# A helical minibinder against a DUF961 domain-containing protein

Target, a DUF961 domain-containing protein from Eubacteriales: MNILDVTIDAIASVGKNLLLTDVRPYYAYEGNKKLDKVVGYRYDVVMPEKKFEKLSVKIEGQQKIELSDSIDYLPVEFDGLKLRLYNLSGGYNVSATANNVRVVKRE

Starting minibinder, 88 residues: GPSAAELAAMIDLAIAAASKMLAIFEGDPESREQLIDLMDMLEYLAEKGASDDEILEVEEREVRIVRGNPAAYEHMLRVYEKQAALRQ

The predicted pose of the binder on its target:
């Protein structure tokens, strides 16, 4: 198994105008056991410029945005968005991480 | 290594594949939650450089869920074929 850490144009791959629909903690693991240790939060976004496909972006540390039950989505931007390609059992998967996420002000 | 165009195609396919897999399970939230957890676990193990045996064990759990849903299983097989073709 390997990780392809190559230069990738994240904006070309995800597009602009990302819509945040869910925020959930993600955890550390020991082997196949989930530990009771929150590493950070995953931000599930919809990508309108990519056929409204979904992507989960992980940011370590404290939760940056709280999505209340009454809000279906929020427009967001990520700082330092990075996509990595990794190979598991002959198939490729994407790892998406970022340094920060912010709600975008509407105009 | 692969060209910029090949990398972009591989990324687009991988994102689309994962997005569709989770969409197939929208009517089965318990299985969808388990898949998300297993995908997170696999990403963590890959980042930590876990052994092939550890990764395979978790992948087998993911495949069991996918095989229980014929549309998901067909999708998985189709994605595998497309990814293999991109490597040609």

Binder helix 1 lies against a hydrophobic patch that includes target I8, L55, L85 and V94. Helix 2 presents acidic side chains to target R24, R42, K58 and R84. Helices 2 and 3 meet the target loop at Y29–N32, and helix 4 reaches target Y92.

All effects on binding described here, like the structures, are computed predictions and not laboratory measurements. Each candidate modifies the current lead, the best design so far. Substituted residues belong to the binder, and their contact partners to the target.

## The hydrophobic patch and its borders

A16L/E54R replaces residues that only graze target E53 and G31. The candidate is inferior by the score. Both new side chains settle against those partners, but binder S19 loses its packing on E53, perhaps crowded out by the leucine.

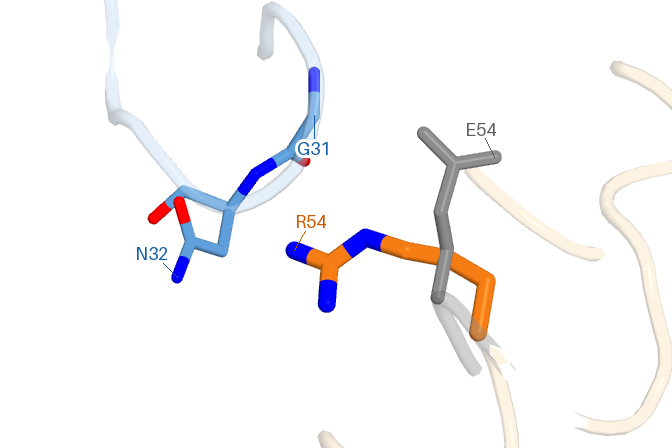
E54R, with the old side chain gray, the new one orange, and target G31 and N32 blue. Here and below, any dashes link polar atoms that lie close in one sampled model; a bond that most other predictions lack is treated as absent in the text.

D12E/A14E/Y44R alters a salt bridge to target K50, a contact with N93 and a ring resting on A28 and Y29. A weaker binder is expected. The bridge survives and E14 reaches Y92 and V94, but R44 hardly meets the loop. Lost aromatic packing or a charge beside V94 could be responsible.

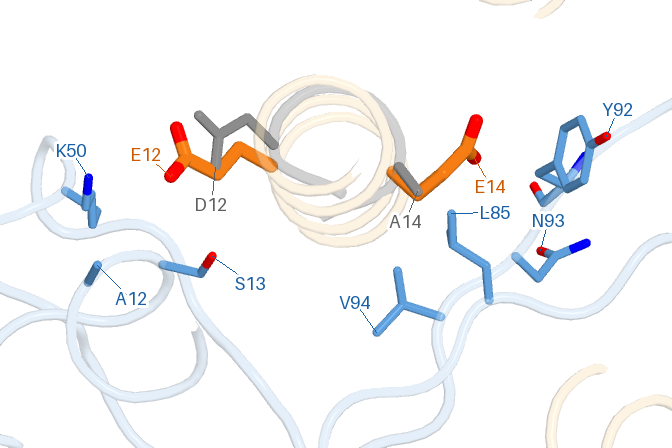
A14E and D12E with target S13, K50, Y92, N93 and V94.

In E43D/Y44F, the original glutamate engages target K58, Y86 and S95, while the tyrosine covers A28 and Y29. The result is inferior by the score. Phenylalanine preserves the ring contacts, whereas aspartate keeps only the K58 salt bridge, so its shorter reach is the likelier cause.

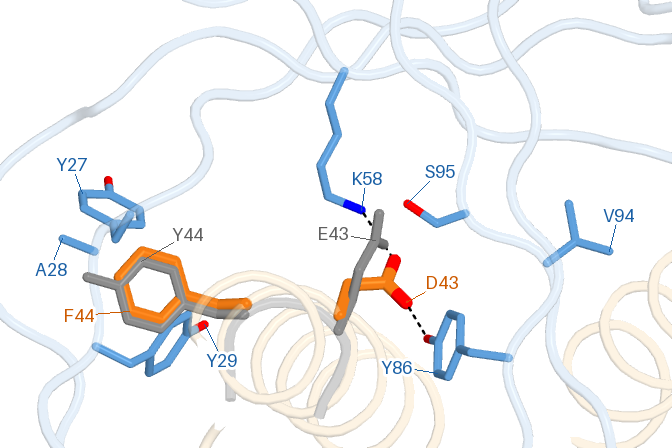
E43D and Y44F with target A28, Y29, K58, Y86 and S95.

E54R/R61L/Q83K changes light contacts with target G31 and N32, plus a glutamine hydrogen-bonded to the Y92 backbone. By the score it is far inferior. No reliable binding pose emerges, so contacts cannot show which substitution is responsible.

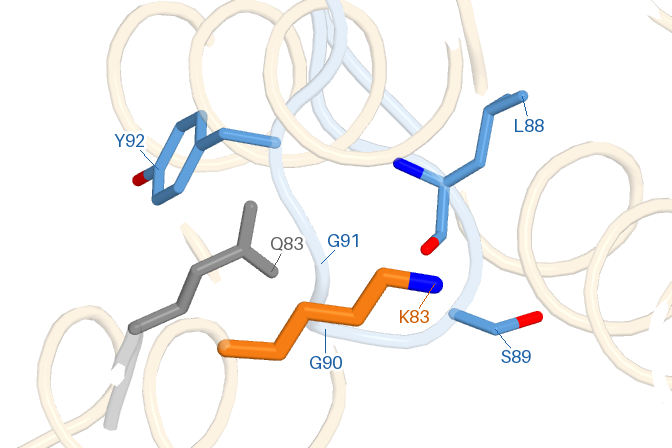
Q83K laid onto the earlier design's pose, near target G91 and Y92.

M10N/E26P/R61H replaces residues that rest on target L85 and Y92, pair with K54 and brush N32, respectively. This is expected to be a far weaker binder, and its placement is uncertain. Losing methionine's hydrophobic contact may matter, as may proline's restriction of the binder loop.

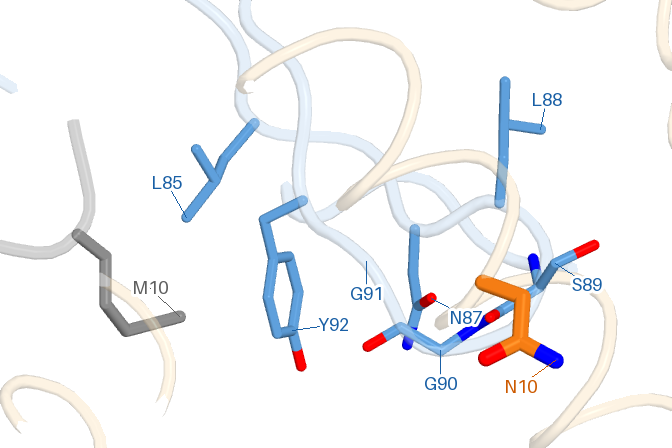
M10N overlaid on the earlier pose, beside target L85 and Y92.

A8Q/A18N substitutes two helix 1 alanines that have no stable target contact. Superior by the score, it becomes the current lead. Q8 lies against target I8 and hydrogen-bonds to S13 and the D9 backbone, while N18 bonds to N93. The amides probably help by reaching polar groups around the hydrophobic patch, though their contributions cannot be separated.

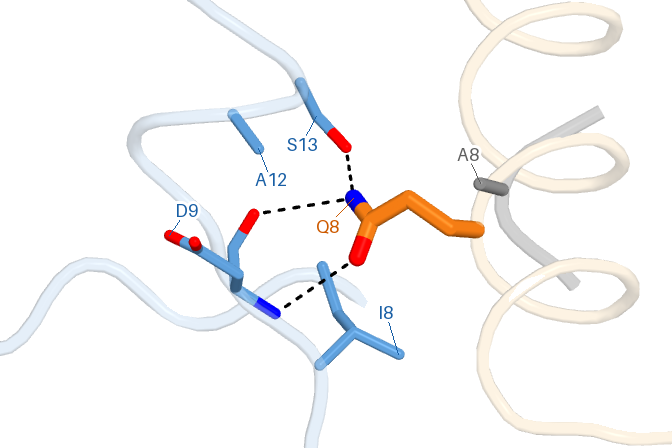
A8Q with target I8, D9, A12 and S13.

## The target's loops and N-terminal region

On helix 3, D52I/L56F/E57I changes faint contacts with target M1 and S89 and a hydrogen bond to N32. The candidate is about level by the score and is not kept. None of the new side chains engages the target steadily, suggesting that the old contacts contribute little.

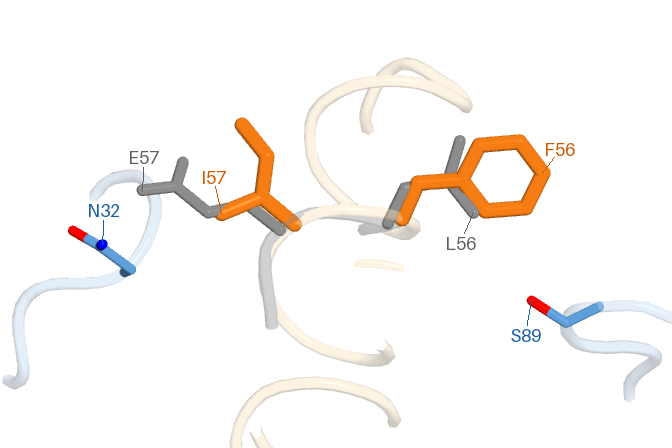
E57I and L56F near target N32 and S89.

Q8E/M41E/H75F replaces the glutamine bonded to target D9 and S13, a methionine on Y29 and N32, and a histidine with no steady partner. Much weaker binding is expected. E41 retains the loop contacts, but E8 disengages, plausibly because glutamate cannot donate a side-chain hydrogen bond and brings negative charge near D9.

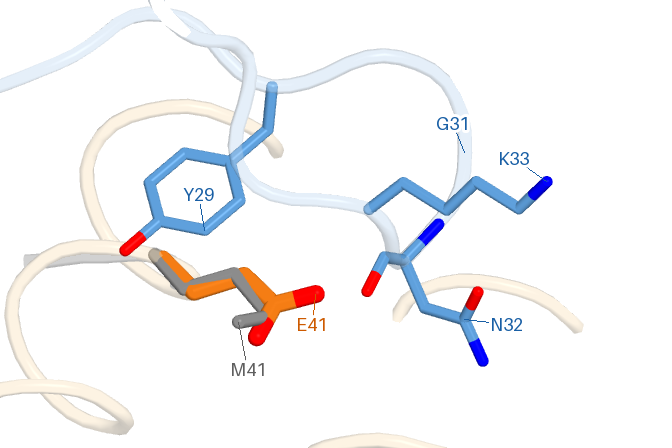
M41E with target Y29, G31, N32 and K33.

D37A/I55D acts on a salt bridge to target K34 and a hydrophobic contact with M1. It proves far inferior by the score. A37 makes a backbone hydrogen bond to Y29, D55 finds no partner, and the binder shifts, taking its M10 off target L85. A charge at the formerly hydrophobic position 55 may drive the movement.

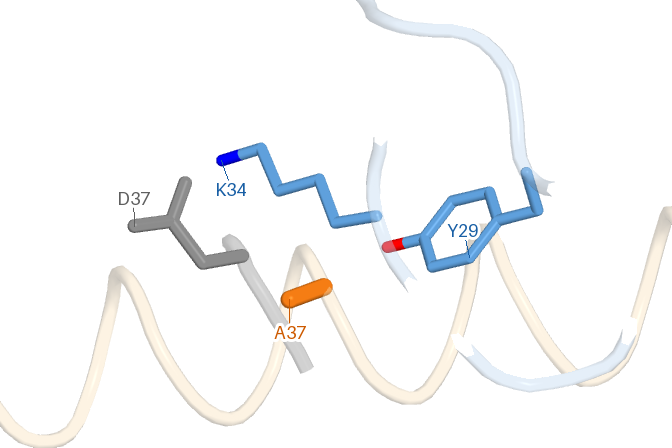
D37A beside target Y29 and K34.

In A14S/S19G/Q83I, the outgoing residues touch target N93 and V94, E53 and K54, and Y92, respectively. A far weaker binder is expected. S14 only skims its neighbors, G19 loses contact, and I83 meets Y92 without the hydrogen bond. Helix 1 probably grips less well, and glycine may also destabilize it.

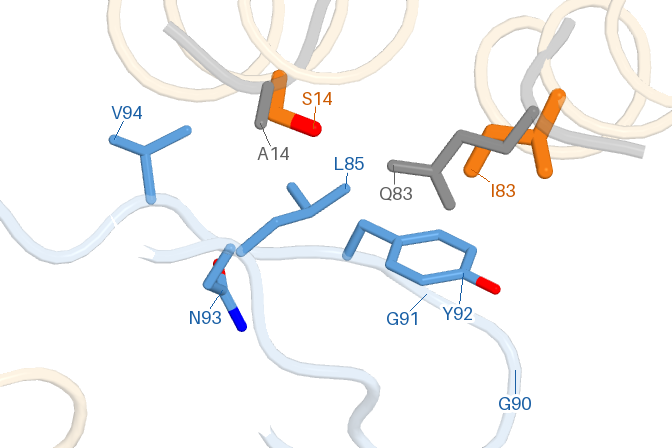
A14S and Q83I with target Y92, N93 and V94.

Q8L/N18W/D40R exchanges the amides bonded to target D9, S13 and N93, along with an aspartate paired with R42 and K58. It is inferior by the score. L8 rests on A12 and S13 without hydrogen bonds, W18 has no steady contact, and R40 sits against the likewise positive R42. Both lost bonds and repulsion are plausible costs.

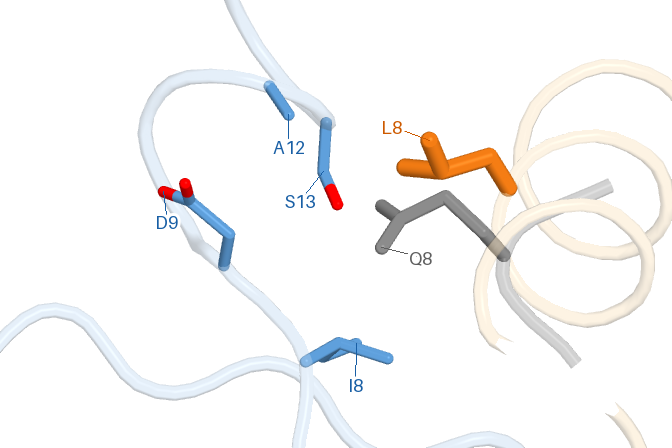
Q8L with target I8, D9, A12 and S13.

## The strand surface and flanking contacts

D52L/Q83I changes a marginal contact with target M1 and the glutamine bonded to the Y92 backbone. Expected binding is about unchanged, and the current lead stays. I83 still lies against Y92, so that hydrogen bond appears dispensable. This points toward A14S or S19G as the cause of the earlier large loss.

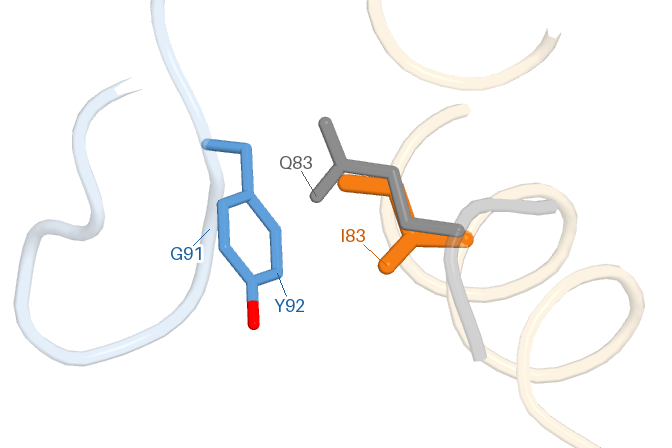
Q83I next to target G91 and Y92.

A14R/A46I/E54K enlarges one alanine on target N93 and V94 and another on I3 and Y86, and reverses a charge near G31. By the score it roughly ties with the current lead, which stays. R14 adds a bond to the Y92 backbone, I46 keeps the same partners, and K54 has none. Positions 14 and 46 seem to have room for larger side chains.

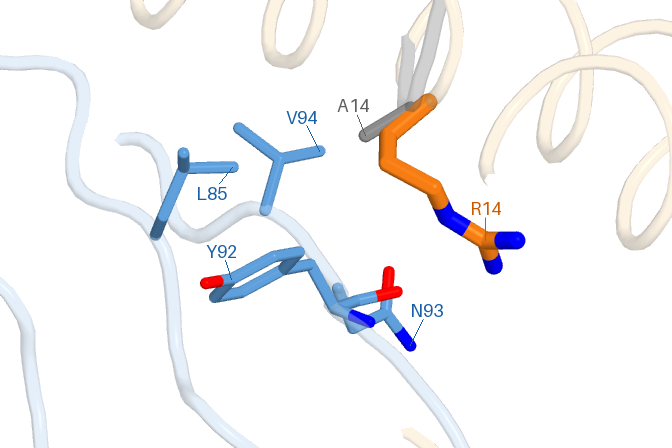
A14R with target L85, Y92, N93 and V94.

M10F/E33Q/E43F replaces the methionine on target L85 and Y92 and the glutamates paired with R24 and K58. The candidate is expected to be a weaker binder. F43 spreads across Y26, K58, Y86, S95 and T97, but both salt bridges disappear and F10 scarcely reaches L85. Broader packing at 43 apparently cannot repay these losses.

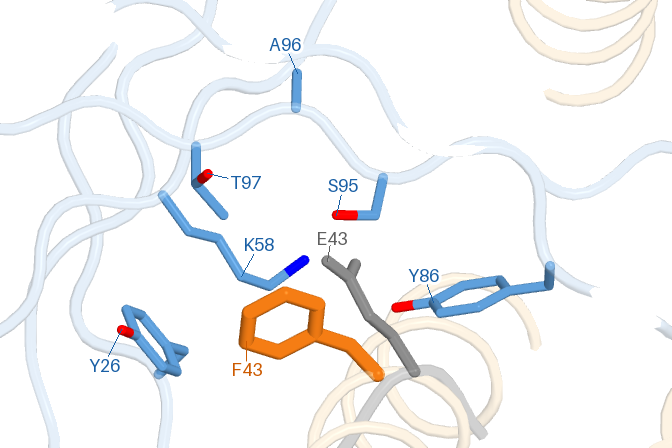
E43F among target Y26, K58, Y86, S95 and T97.

A14M/D40Y/M41Q changes the alanine on target N93 and V94, the aspartate bridging R42 and K58, and the methionine on Y29 and N32. It is superior by the score, and all three substitutions carry forward. M14 keeps alanine's partners, Y40 lies on R42 and hydrogen-bonds to S56, and Q41 retains Y29 while bonding to the G31 backbone. Binder E47 switches from target R84 to K58, possibly compensating for the lost aspartate. The gain may reflect this mix of packing and hydrogen bonding, but no substitution is isolated.

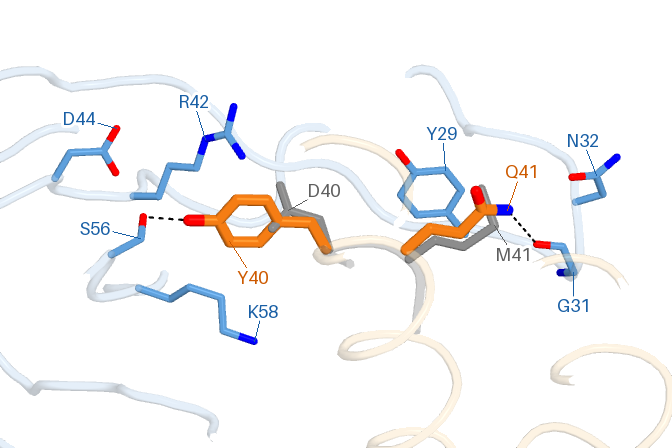
D40Y and M41Q with target Y29, G31, R42, S56 and K58.

D37L/L42V/L45A alters a slight contact with target Y29 and shortens leucines resting on L88 and G31. Weaker binding is expected. L37 just brushes R42 and V42 still reaches L88, but A45 leaves G31 and binder Q41 loses its bond there. A looser hold on this loop is a likely explanation.

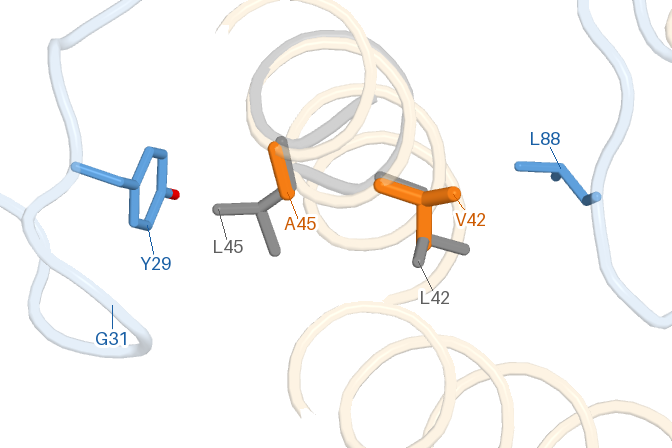
L42V and L45A with target Y29, G31 and L88.

L7A/F25Y/A46G replaces a leucine on target V6, a phenylalanine without steady contact, and an alanine on M1 and Y86. Expected to be a stronger binder, it becomes the current lead. A7 touches both I3 and V6, binder E6 also reaches I3, and binder E47 gains Y86, which G46 only grazes. Y25 remains unengaged. Smaller side chains may let the helices seat more closely, although the substitutions are only assessed together.

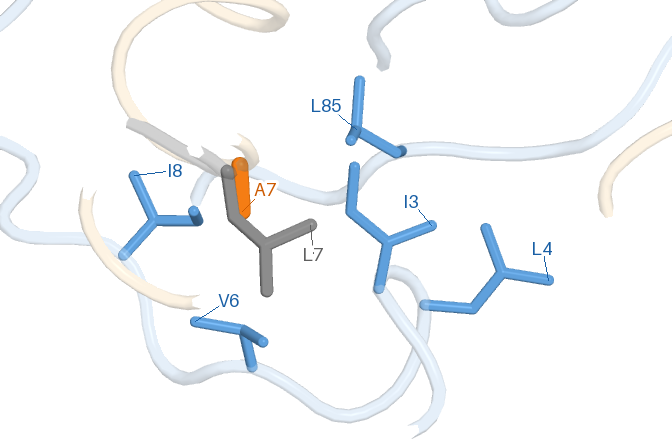
L7A with target I3, V6, I8 and L85.

D12S/Q41N shortens residues hydrogen-bonded to target S13 and to the G31 and N32 backbone. It is comparable by the score and is not adopted. S12 loses contact, while N41 keeps Y29 and the G31 bond, which may be enough to hold the loop.

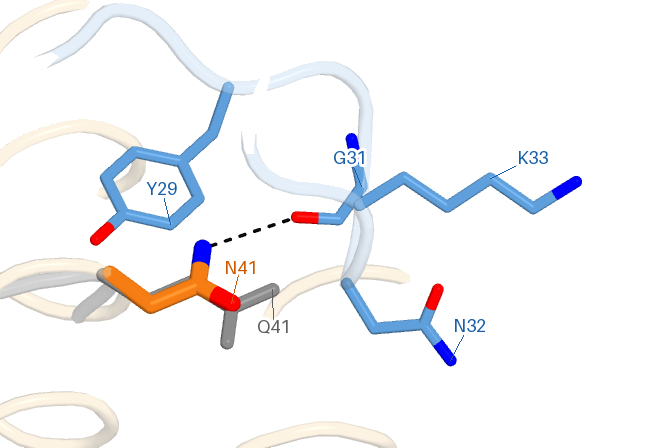
Q41N with target Y29, G31, N32 and K33.

## The whole interface

The best design carries L7A/A8Q/A14M/A18N/F25Y/D40Y/M41Q/A46G and is far superior to the starting design by the score, with a confidently predicted interface.

Final sequence: GPSAAEAQAMIDLMIAANSKMLAIYEGDPESREQLIDLMYQLEYLGEKGASDDEILEVEEREVRIVRGNPAAYEHMLRVYEKQAALRQ

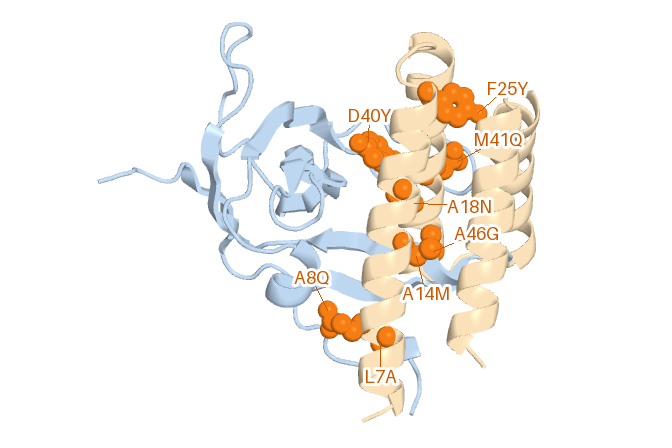
The final complex, with the target pale blue, the binder pale orange and side chains that differ from the start as orange spheres.

On binder helix 1, the predictions favor a hydrophobic face of M10, I11, M14 and I15 over the patch around target L85 and V94. Amides at 8 and 18 supply hydrogen bonds at its edges. Small residues at 7 and 46 are favored in combination with F25Y, though 46 also accepts isoleucine.

On helix 2, they favor glutamates at 43 and 47 facing target K58, tyrosine at 40 against R42, and an aromatic ring at 44 on A28 and Y29. An amide at 41 and leucine at 45 hold the loop at target G31. Binder positions 52, 56 and 57 appear permissive, and 83 tolerates isoleucine.

The changes to avoid, each seen only alongside others, are loss of the amides at 8 and 18, asparagine or phenylalanine at 10, glycine at 19, aspartate or phenylalanine at 43, aspartate at 55, and positive charge at 40, 44 or 83.